# Fitting an antibody Fv to an excisionase surface

A surface that mixes positive charges, aromatic rings and exposed loop backbone poses a chemical problem: a binder has to cover the nonpolar parts while replacing the water it strips from the polar ones. The excisionase from Enterobacterales presented such a surface, with lysine, arginine and tryptophan on helices and proline, glycine and asparagine in nearby loops.

Target sequence: MDDILLTSDLTSRYKISRKTLWSWQSTETMPRGFAKPFPAPDFPGNPNRWKSESVKEWEGVKQPIN

Starting Fv: VH: EVKLEESGGGLVQPGGSMKLSCATSGFTSGKVLMDWVRQSPEKGLEWVAEIQDKPRGYATYYAESVKGRFTISRDDSKRRVYLQMNTLRAEDTGIYYCTGYSRLDGEFQYWGQGTLVTVSA VL: DVVMTQTPLSLPVSLGNQASISCRSSQSLVNYEGNSLLHWYLQKPGQSPKLLIYKASNRASGVPDRFSGSGSGTDFTLKISRVEAEDLGVYFCSQDFFMRETFGSGTKLEIK

Structure prediction before any mutation:
């Protein structure tokens, strides 16, 4: 579906590893400058699936890059 | 204190099967990524498989060299990670390590002691 | 797959001297945040590998400050400022930026 993102889409989109993406999804492990953790998958499974809108909502919150 | 302990290695003939187990303790809730990494004289250290935690649907990833032959799984209630290895080949021979990753900064990357798998006629 | 090339493969050194190990990746390891996802491990004889340095230059907990990592992108260096007997073993670099984690072939640090 063109509204669904997979793990590989996200690692490519942000140029990060699976480990980094995993760490983004928890307040304990996310970068200190993030306003909130990256969303957990909308549809957990093998593969994990995110709605594009969930990702865009997170991106709409200002995240410090530096 | 985090501890990882592999078991289940041994001698097996080519084409055979073997199941490795990794006992885990000391992780605070099962929020941990678990991997298998193997080591051989010919290829050095080689990543084999990863299984993610329950909130990530226990998603699995495999090295191309083992895809279709190996299956990683985990049982959080027993605090164990498994590697089912089928259709074993001589090149699968090596020491198999269970590893755990629980922090962004890599400060808590943990390795077990390893279990030897020998695939020989 | 990303190839990790270490030099030298064997490094004899006198106690108290500096050691320097090079690791080169076939592709850039710089992520969106500017971090290089390059890590260093030490495997002492009879032991499993243990993390020394993560993200090119950060020492893991409990690692002495005589170990330092530097470099970015494709070229990385591990330095040991004053080698001690406990530093003997094989040093590996690794990358986990790409989906398939890969490792260098190792550098055996030996005391002359």
């Amino acid at each position: 579906m063109d509204d669904i993102l997979l793990t590989s889409d996200l690692t490519s989109r942000y140029k990060i590893s699976r480990k980094t993406l995993w760490s983004w999804q928890s307040t304990e492990t996310m970068p200190r400058g993030f306003a909130k953790p990256f969303p957990a998958p909308d549809f957990p499974g093998n593969p994990n699936r995110w709605k594009s809108e969930s990702v865009k909502e997170w991106e709409g919150v200002k995240q410090p890059i530096n | 204190e985090v501890k990882l302990e592999e078991s289940g290695g041994g001698l097996v003939q080519p084409g055979g099967s073997m199941k490795l187990s990794c006992a885990t303790s000391g992780f605070t809730s099962g929020k941990v990524l678990m991997d298998w990494v193997r080591q051989s004289p010919e290829k050095g250290l080689e990543w084999v498989a990863e299984i993610q935690d329950k909130p990530r649907g226990y998603a699995t990833y495999y090295a191309e060299s083992v895809k279709g032959r190996f299956t990683i799984s985990r049982d959080d209630s027993k605090r164990r990670v498994y590697l089912q290895m089928n259709t074993l080949r001589a090149e699968d021979t090596g020491i198999y390590y269970c590893t755990g990753y629980s922090r962004l900064d890599g400060e808590f990357q943990y390795w077990g002691q390893g279990t030897l798998v020998t695939v020989s006629a | 797959d990303v190839v990790m090339t270490q030099t030298p493969l064997s490094l004899p050194v006198s106690l108290g001297n500096q050691a320097s190990i090079s690791c080169r990746s076939s592709q850039s390891l710089v992520n969106y945040e500017g971090n290089s996802l390059l890590h260093w491990y030490l495997q002492k004889p009879g032991q499993s590998p243990k993390l020394l340095i993560y993200k090119a230059s950060n020492r893991a907990s409990g690692v002495p400050d005589r170990f330092s990592g530097s470099g970015s992108g494709t070229d990385f260096t591990l330095k040991i400022s004053r080698v001690e007997a406990e530093d003997l073993g094989v040093y590996f670099c690794s990358q986990d930026f790409f989906m398939r984690e890969t490792f260098g072939s190792g550098t055996k640090l030996e005391i002359k």

All complexes were modelled, and all binding outcomes were predictions drawn from those models, not measurements. Binder residues are marked H: (heavy chain) or L: (light chain) and numbered sequentially along each chain, without an antibody numbering scheme. Target residues have no prefix. Each round was built on and compared with the reference, the best design up to that point.

## Round 1: H:Y101F

H:Y101, in CDR-H3, lay against the target's helical K19 and W22. The predicted call on H:Y101F was no real change in binding, so the starting design remained the reference. Phenylalanine kept both contacts, suggesting that the hydroxyl contributed little.

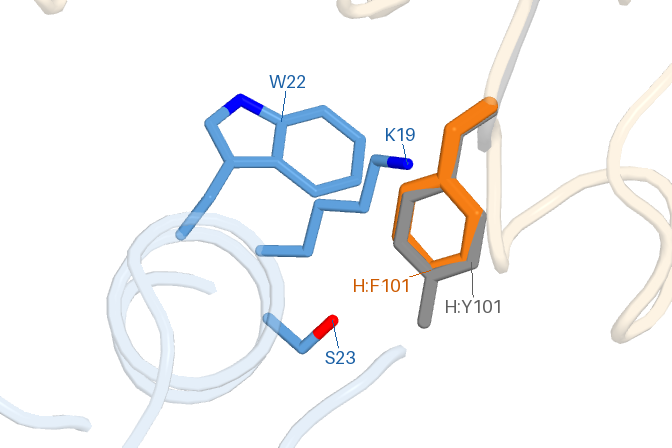
H:Y101F beside K19, W22 and S23, with the old side chain gray, the new one orange and target residues blue. Each close-up shows one of several predicted models, with close polar atoms joined by dashes; some don't hold up in repeat predictions, and the text doesn't count them.

## Round 2: L:D96Q

L:D96, in CDR-L3, only grazed S17 and K19. In the model, L:D96Q strongly disfavored binding and was dropped. No reliable docking emerged. Removing a negative charge near K19 may have mattered, although such faint contacts hardly explained the size of the loss.

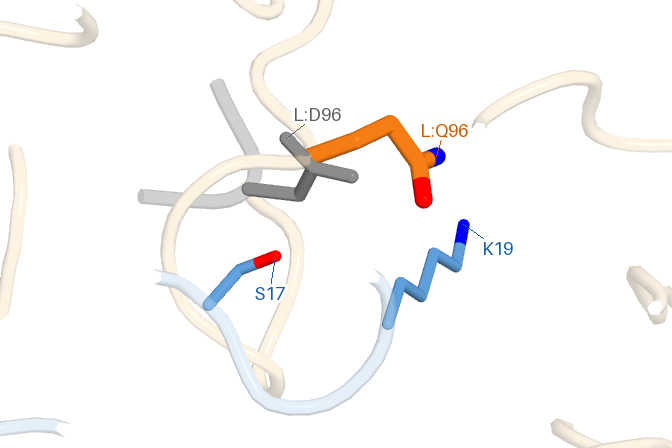
L:D96Q near S17 and K19, overlaid on the reference pose.

## Round 3: H:D53L, H:P55A and H:Y101I

In CDR-H2, H:D53 hydrogen-bonded to W22 and rested against it, while H:P55 brushed P41 and P44. H:Y101 covered K19 and W22. Applied together, the mutations were predicted to be highly detrimental and were discarded. The complex had no dependable pose. Leucine could not supply the side-chain hydrogen bond and isoleucine lacked a ring, but neither effect was isolated.

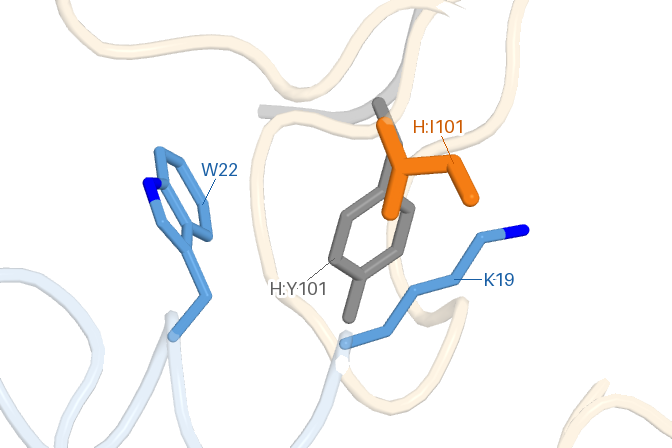
H:Y101I near K19 and W22, overlaid on the reference pose.

## Round 4: H:L33G, H:R56K and H:A59S

H:L33, in CDR-H1, leaned on K19 and W22. In CDR-H2, H:R56 lay across W22, Q25 and P41 and hydrogen-bonded to Q25 and, through backbone, N48. H:A59 skimmed G45, N46 and N48. The computed outcome was a large loss, and the reference stood. The binder could not be placed with confidence. Losing the leucine's bulk or the arginine's guanidinium group could each have contributed.

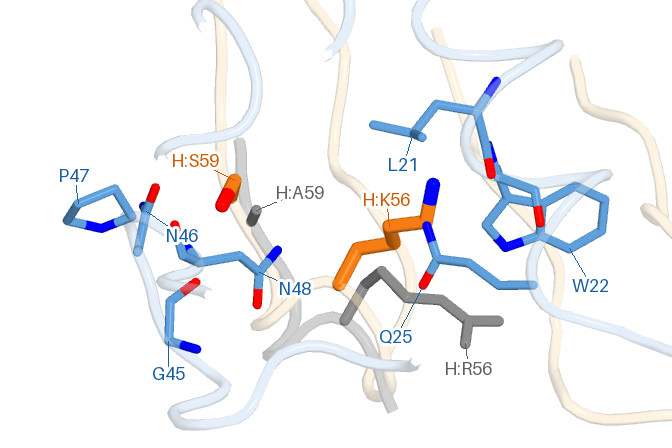
H:R56K and H:A59S near W22, Q25, N46 and N48, overlaid on the reference pose.

## Round 5: H:K31R, H:R56T and L:F97H

H:K31, in CDR-H1, just reached W22, H:R56 spanned W22 to N48, and L:F97, in CDR-L3, rested on K15 and I16. The predicted call was reduced binding, and the set was dropped. The pose was uncertain. Threonine may have been too short, or histidine too polar beside I16.

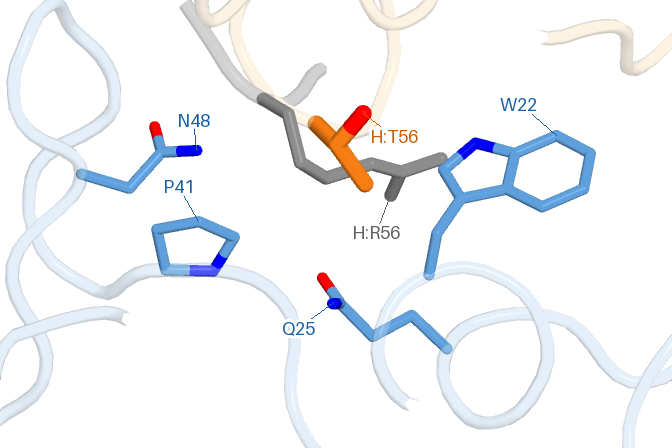
H:R56T with W22, Q25, P41 and N48.

## Round 6: H:D53W, H:G57R and H:R103Q

H:D53 held its hydrogen bond to W22. H:G57, in CDR-H2, lightly met the P44 to N48 loop, and H:R103, in CDR-H3, grazed W22 and T29. In the model, the combination heavily disfavored binding and was rejected. No trustworthy complex formed. Two small residues had become large ones, so crowding was plausible but unproven.

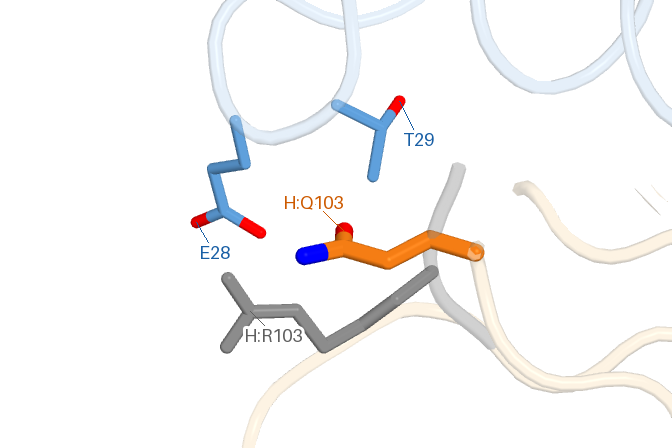
H:R103Q with E28 and T29.

## Round 7: L:N31D, L:M99F and L:E101I

L:N31, in CDR-L1, skimmed K15 and I16. In CDR-L3, L:M99 touched S8 and made a backbone hydrogen bond to R18, while L:E101 formed a salt bridge with K19. The set was predicted to be very harmful to binding and was not kept. Docking was unreliable. Isoleucine could not pair with K19, which offered one possible cause among the three changes.

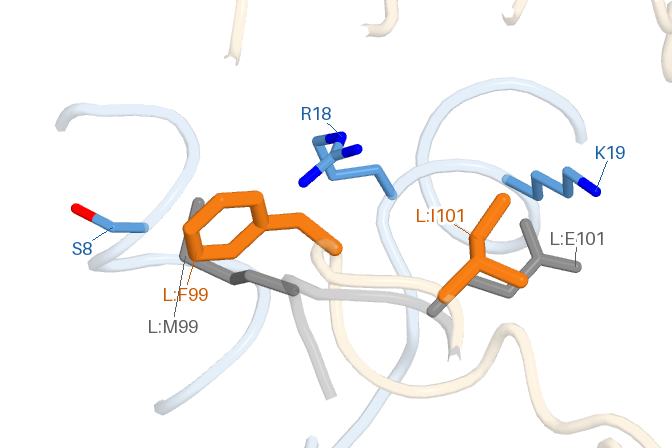
L:M99F and L:E101I near S8, R18 and K19, overlaid on the reference pose.

## Round 8: H:Y101W

This mutation enlarged the ring lying on K19 and W22. The computed outcome was essentially no change, and tyrosine stayed. Tryptophan kept the same partners, and elsewhere L:Y32 gained a hydrogen bond to W24. Together with round 1, this suggested that any of the three aromatic residues could cover the patch.

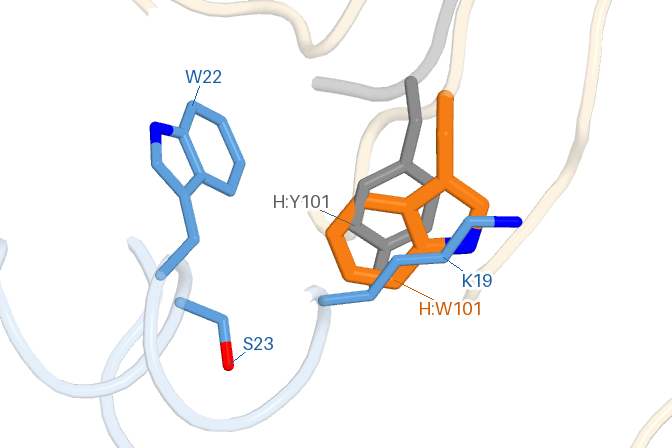
H:Y101W with K19, W22 and S23.

## Round 9: H:G57H and L:D96Q

H:G57 sat at the edge of the P44 to N48 loop, and L:D96 beside S17 and K19. The predicted call was sharply reduced binding, so neither mutation was kept. No convincing pose was found. L:D96Q had done comparable damage alone, leaving the histidine's effect unknown.

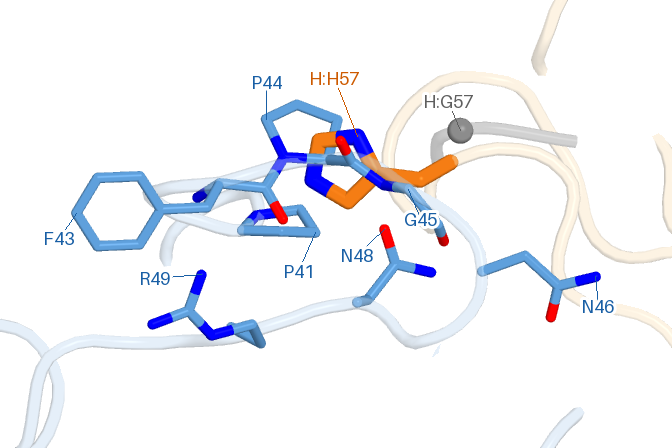
H:G57H near P44, G45, N46 and N48, overlaid on the reference pose.

## Round 10: H:D53W

Here the aspartate bonded to W22 was replaced on its own. In the model, H:D53W strongly disfavored binding and was discarded. The pose again could not be trusted. The position probably needed a compact hydrogen-bond acceptor, and this mutation alone could have accounted for round 6.

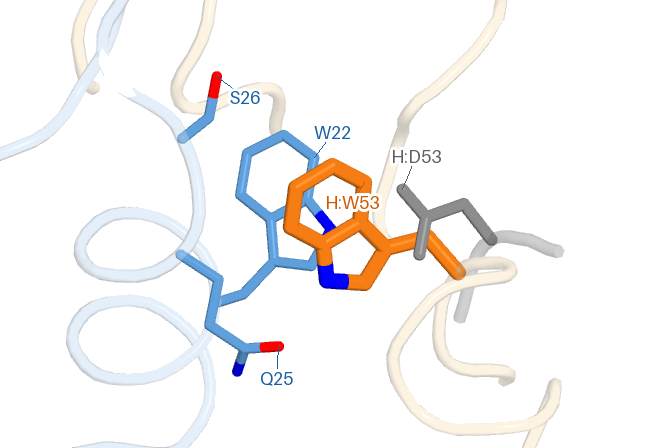
H:D53W near W22, Q25 and S26, overlaid on the reference pose.

## Round 11: H:G57A

H:G57, with no side chain, made only glancing contact with P44, G45, N46 and N48. H:G57A was predicted to be beneficial for binding, and the variant became the reference. Alanine settled against P44 and G45, and H:R56 now also packed against N48, though H:L104 left T29. The methyl group probably filled a small gap against the loop.

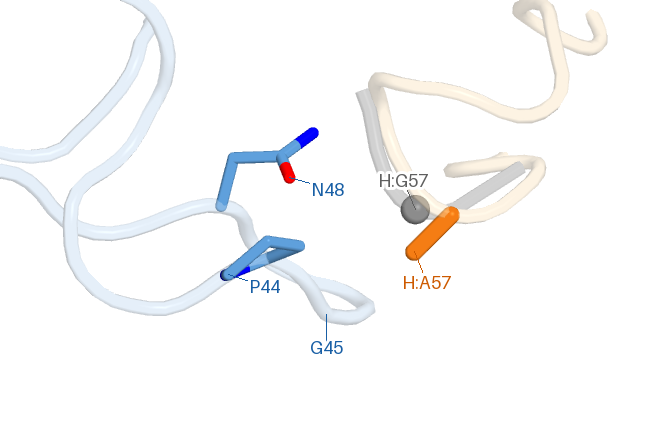
H:G57A with P44, G45 and N48.

## Round 12: H:R56P and L:Y32I

H:R56 engaged Q25, P41 and N48. L:Y32, in CDR-L1, now lay on I16, W24 and I65 and hydrogen-bonded to W24. The computed outcome was a loss, and the reference was retained. Proline touched Q25, A40 and P41 without arginine's hydrogen bonds, while isoleucine shifted to Y14 and K15. H:A57 lost its loop contacts, and H:D53 bonded to W22 through backbone instead. New contacts by H:Q52 and H:P55 apparently did not compensate.

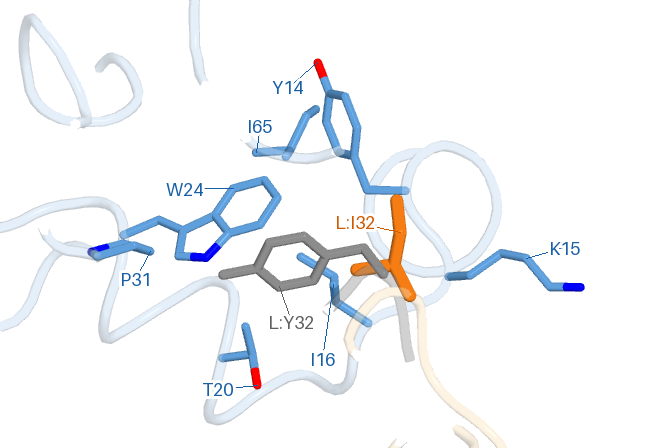
L:Y32I with Y14, K15, I16, W24 and I65.

## Round 13: H:V32N and H:A59H

H:V32, in CDR-H1, scarcely reached W22, and H:A59 skimmed G45, N46 and N48. The predicted call was much weaker binding, and the pair was dropped. Asparagine stayed marginal. Histidine hydrogen-bonded to N46 and packed against N46 and P47, but framework residue H:T60 lost its backbone bond to N46. That trade may have been costly, or asparagine may have disturbed CDR-H1; the contacts did not settle it.

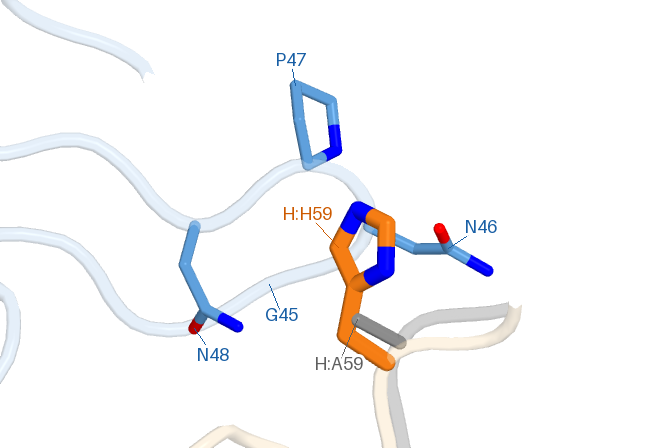
H:A59H with G45, N46, P47 and N48.

## Round 14: H:R56W

H:R56 combined packing with hydrogen bonds at Q25 and N48. In the model, H:R56W greatly disfavored binding and was rejected. No dependable pose remained. Arginine's flexible reach and polar tip seemed hard to replace, consistent with the earlier lysine, threonine and proline variants, although those had carried other mutations.

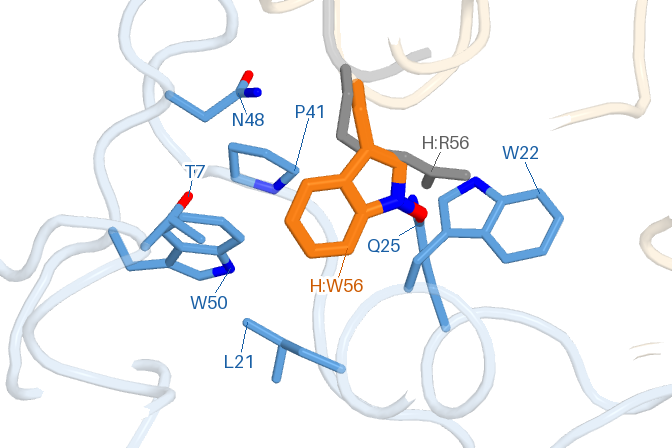
H:R56W with W22, Q25, P41 and N48.

## Round 15: H:Y101F and L:E33L

H:Y101 covered K19 and W22, while L:E33, in CDR-L1, had no persistent partner on the target. The pair was predicted to benefit binding and became the reference. Phenylalanine kept the old contacts, leucine reached W24, and H:A59 gained packing against N46. Since H:Y101F had been neutral in round 1, the likelier source of the gain was a nonpolar side chain meeting W24.

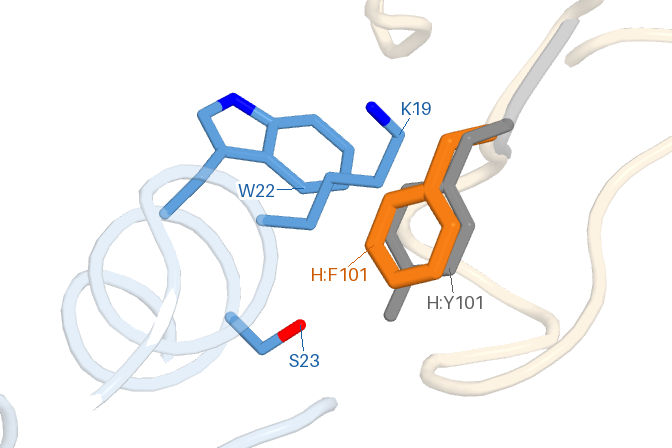
H:Y101F with K19, W22 and S23.

## Round 16: L:Y32S, L:F97L and L:M99W

In this reference, L:Y32 met Y14 through packing and a backbone hydrogen bond. L:F97 rested on K15, and L:M99 touched S8 and bonded through backbone to R18. The computed outcome was an improvement, and all three were carried forward.

Serine hydrogen-bonded to the Y14 backbone and made backbone bonds with N66. Leucine covered K15 and I16 and paired its backbone with that of S17. Tryptophan kept the R18 bond and lay against that arginine. L:L33 also reached I65, while H:R103 lost its packing on W22 and S26. Smaller side chains may have let the backbones approach, but no mutation could be credited separately.

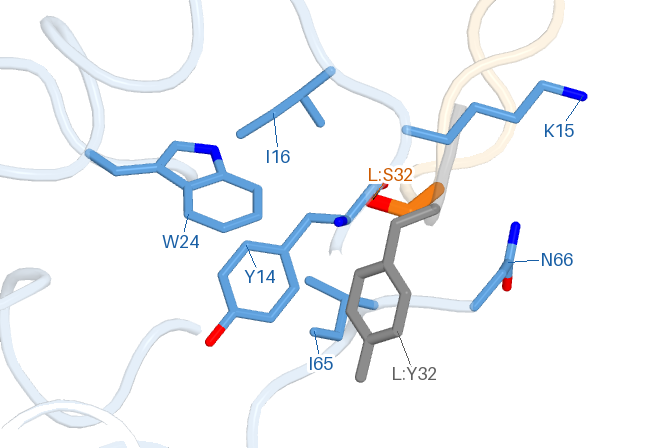
L:Y32S with Y14, K15, W24, I65 and N66.

## Round 17: H:D53Y

H:D53 still lay against W22 and hydrogen-bonded to it. The predicted call on H:D53Y was a steep fall in binding, and aspartate stayed. The model gave no reliable placement. Like the leucine and tryptophan tried before it, tyrosine was bulkier and uncharged, and probably could not reproduce that short polar contact.

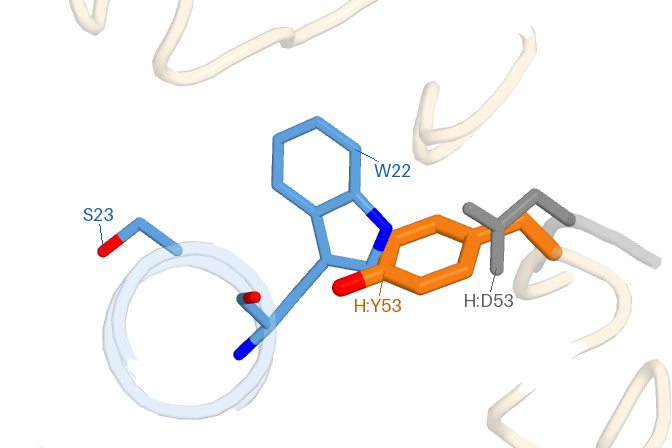
H:D53Y near W22 and S23, overlaid on the reference pose.

## Round 18: L:L33T and L:F98N

L:L33 nestled against W24, P31 and I65, while L:F98, in CDR-L3, had no lasting target contact. In the model, the pair had a roughly neutral influence on binding, and the reference stood. Threonine only brushed W24, P64 and I65, and asparagine found no partner. L:D96 and L:L97 lost their backbone bonds to S17, and L:L97 left I16. A new salt bridge from H:E107 to K19 and a backbone bond from L:S32 to Y14 may have offset these losses.

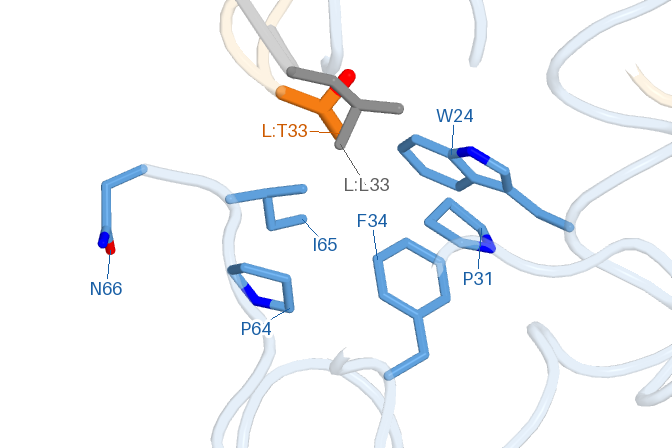
L:L33T with W24, P31, P64 and I65.

## The final design and what the target asked for

The best design came from round 16 and carried H:G57A, H:Y101F, L:Y32S, L:E33L, L:F97L and L:M99W. It was predicted to bind far better than the start, with a confidently modelled interface.

Final Fv: VH: EVKLEESGGGLVQPGGSMKLSCATSGFTSGKVLMDWVRQSPEKGLEWVAEIQDKPRAYATYYAESVKGRFTISRDDSKRRVYLQMNTLRAEDTGIYYCTGFSRLDGEFQYWGQGTLVTVSA VL: DVVMTQTPLSLPVSLGNQASISCRSSQSLVNSLGNSLLHWYLQKPGQSPKLLIYKASNRASGVPDRFSGSGSGTDFTLKISRVEAEDLGVYFCSQDLFWRETFGSGTKLEIK

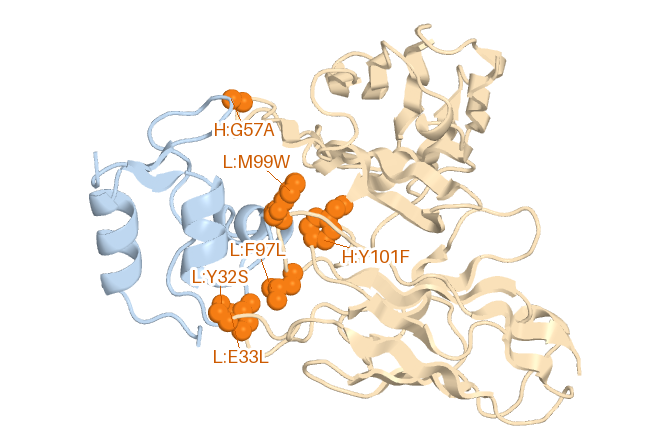
The final complex, with the target pale blue, the binder pale orange and side chains differing from the start as orange spheres.

On the helical face, the predictions favored nonpolar cover for K19 and W22, supplied by H:L33 and an aromatic ring at H:101, with a compact aspartate at H:53 bonding to W22. Acidic partners met the basic residues: H:E50 paired with R18 and K19, and H:D35 with K19. H:K31 paired with E28, and H:R103 bonded to S23 and T29.

Along the loops, the predictions favored arginine at H:56 for Q25, P41 and N48, alanine at H:57 against P44 and G45, and an intact bond from H:T60 to N46. On the light chain they favored aspartate at L:96 and, as a group, serine at L:32, leucine at L:97 and tryptophan at L:99. Leucine at L:33 suited W24, P31 and I65, though it did not appear essential.

The clearest things to avoid, by prediction, were large aromatics at H:53 or H:56 and glutamine at L:96, each of which was very costly on its own.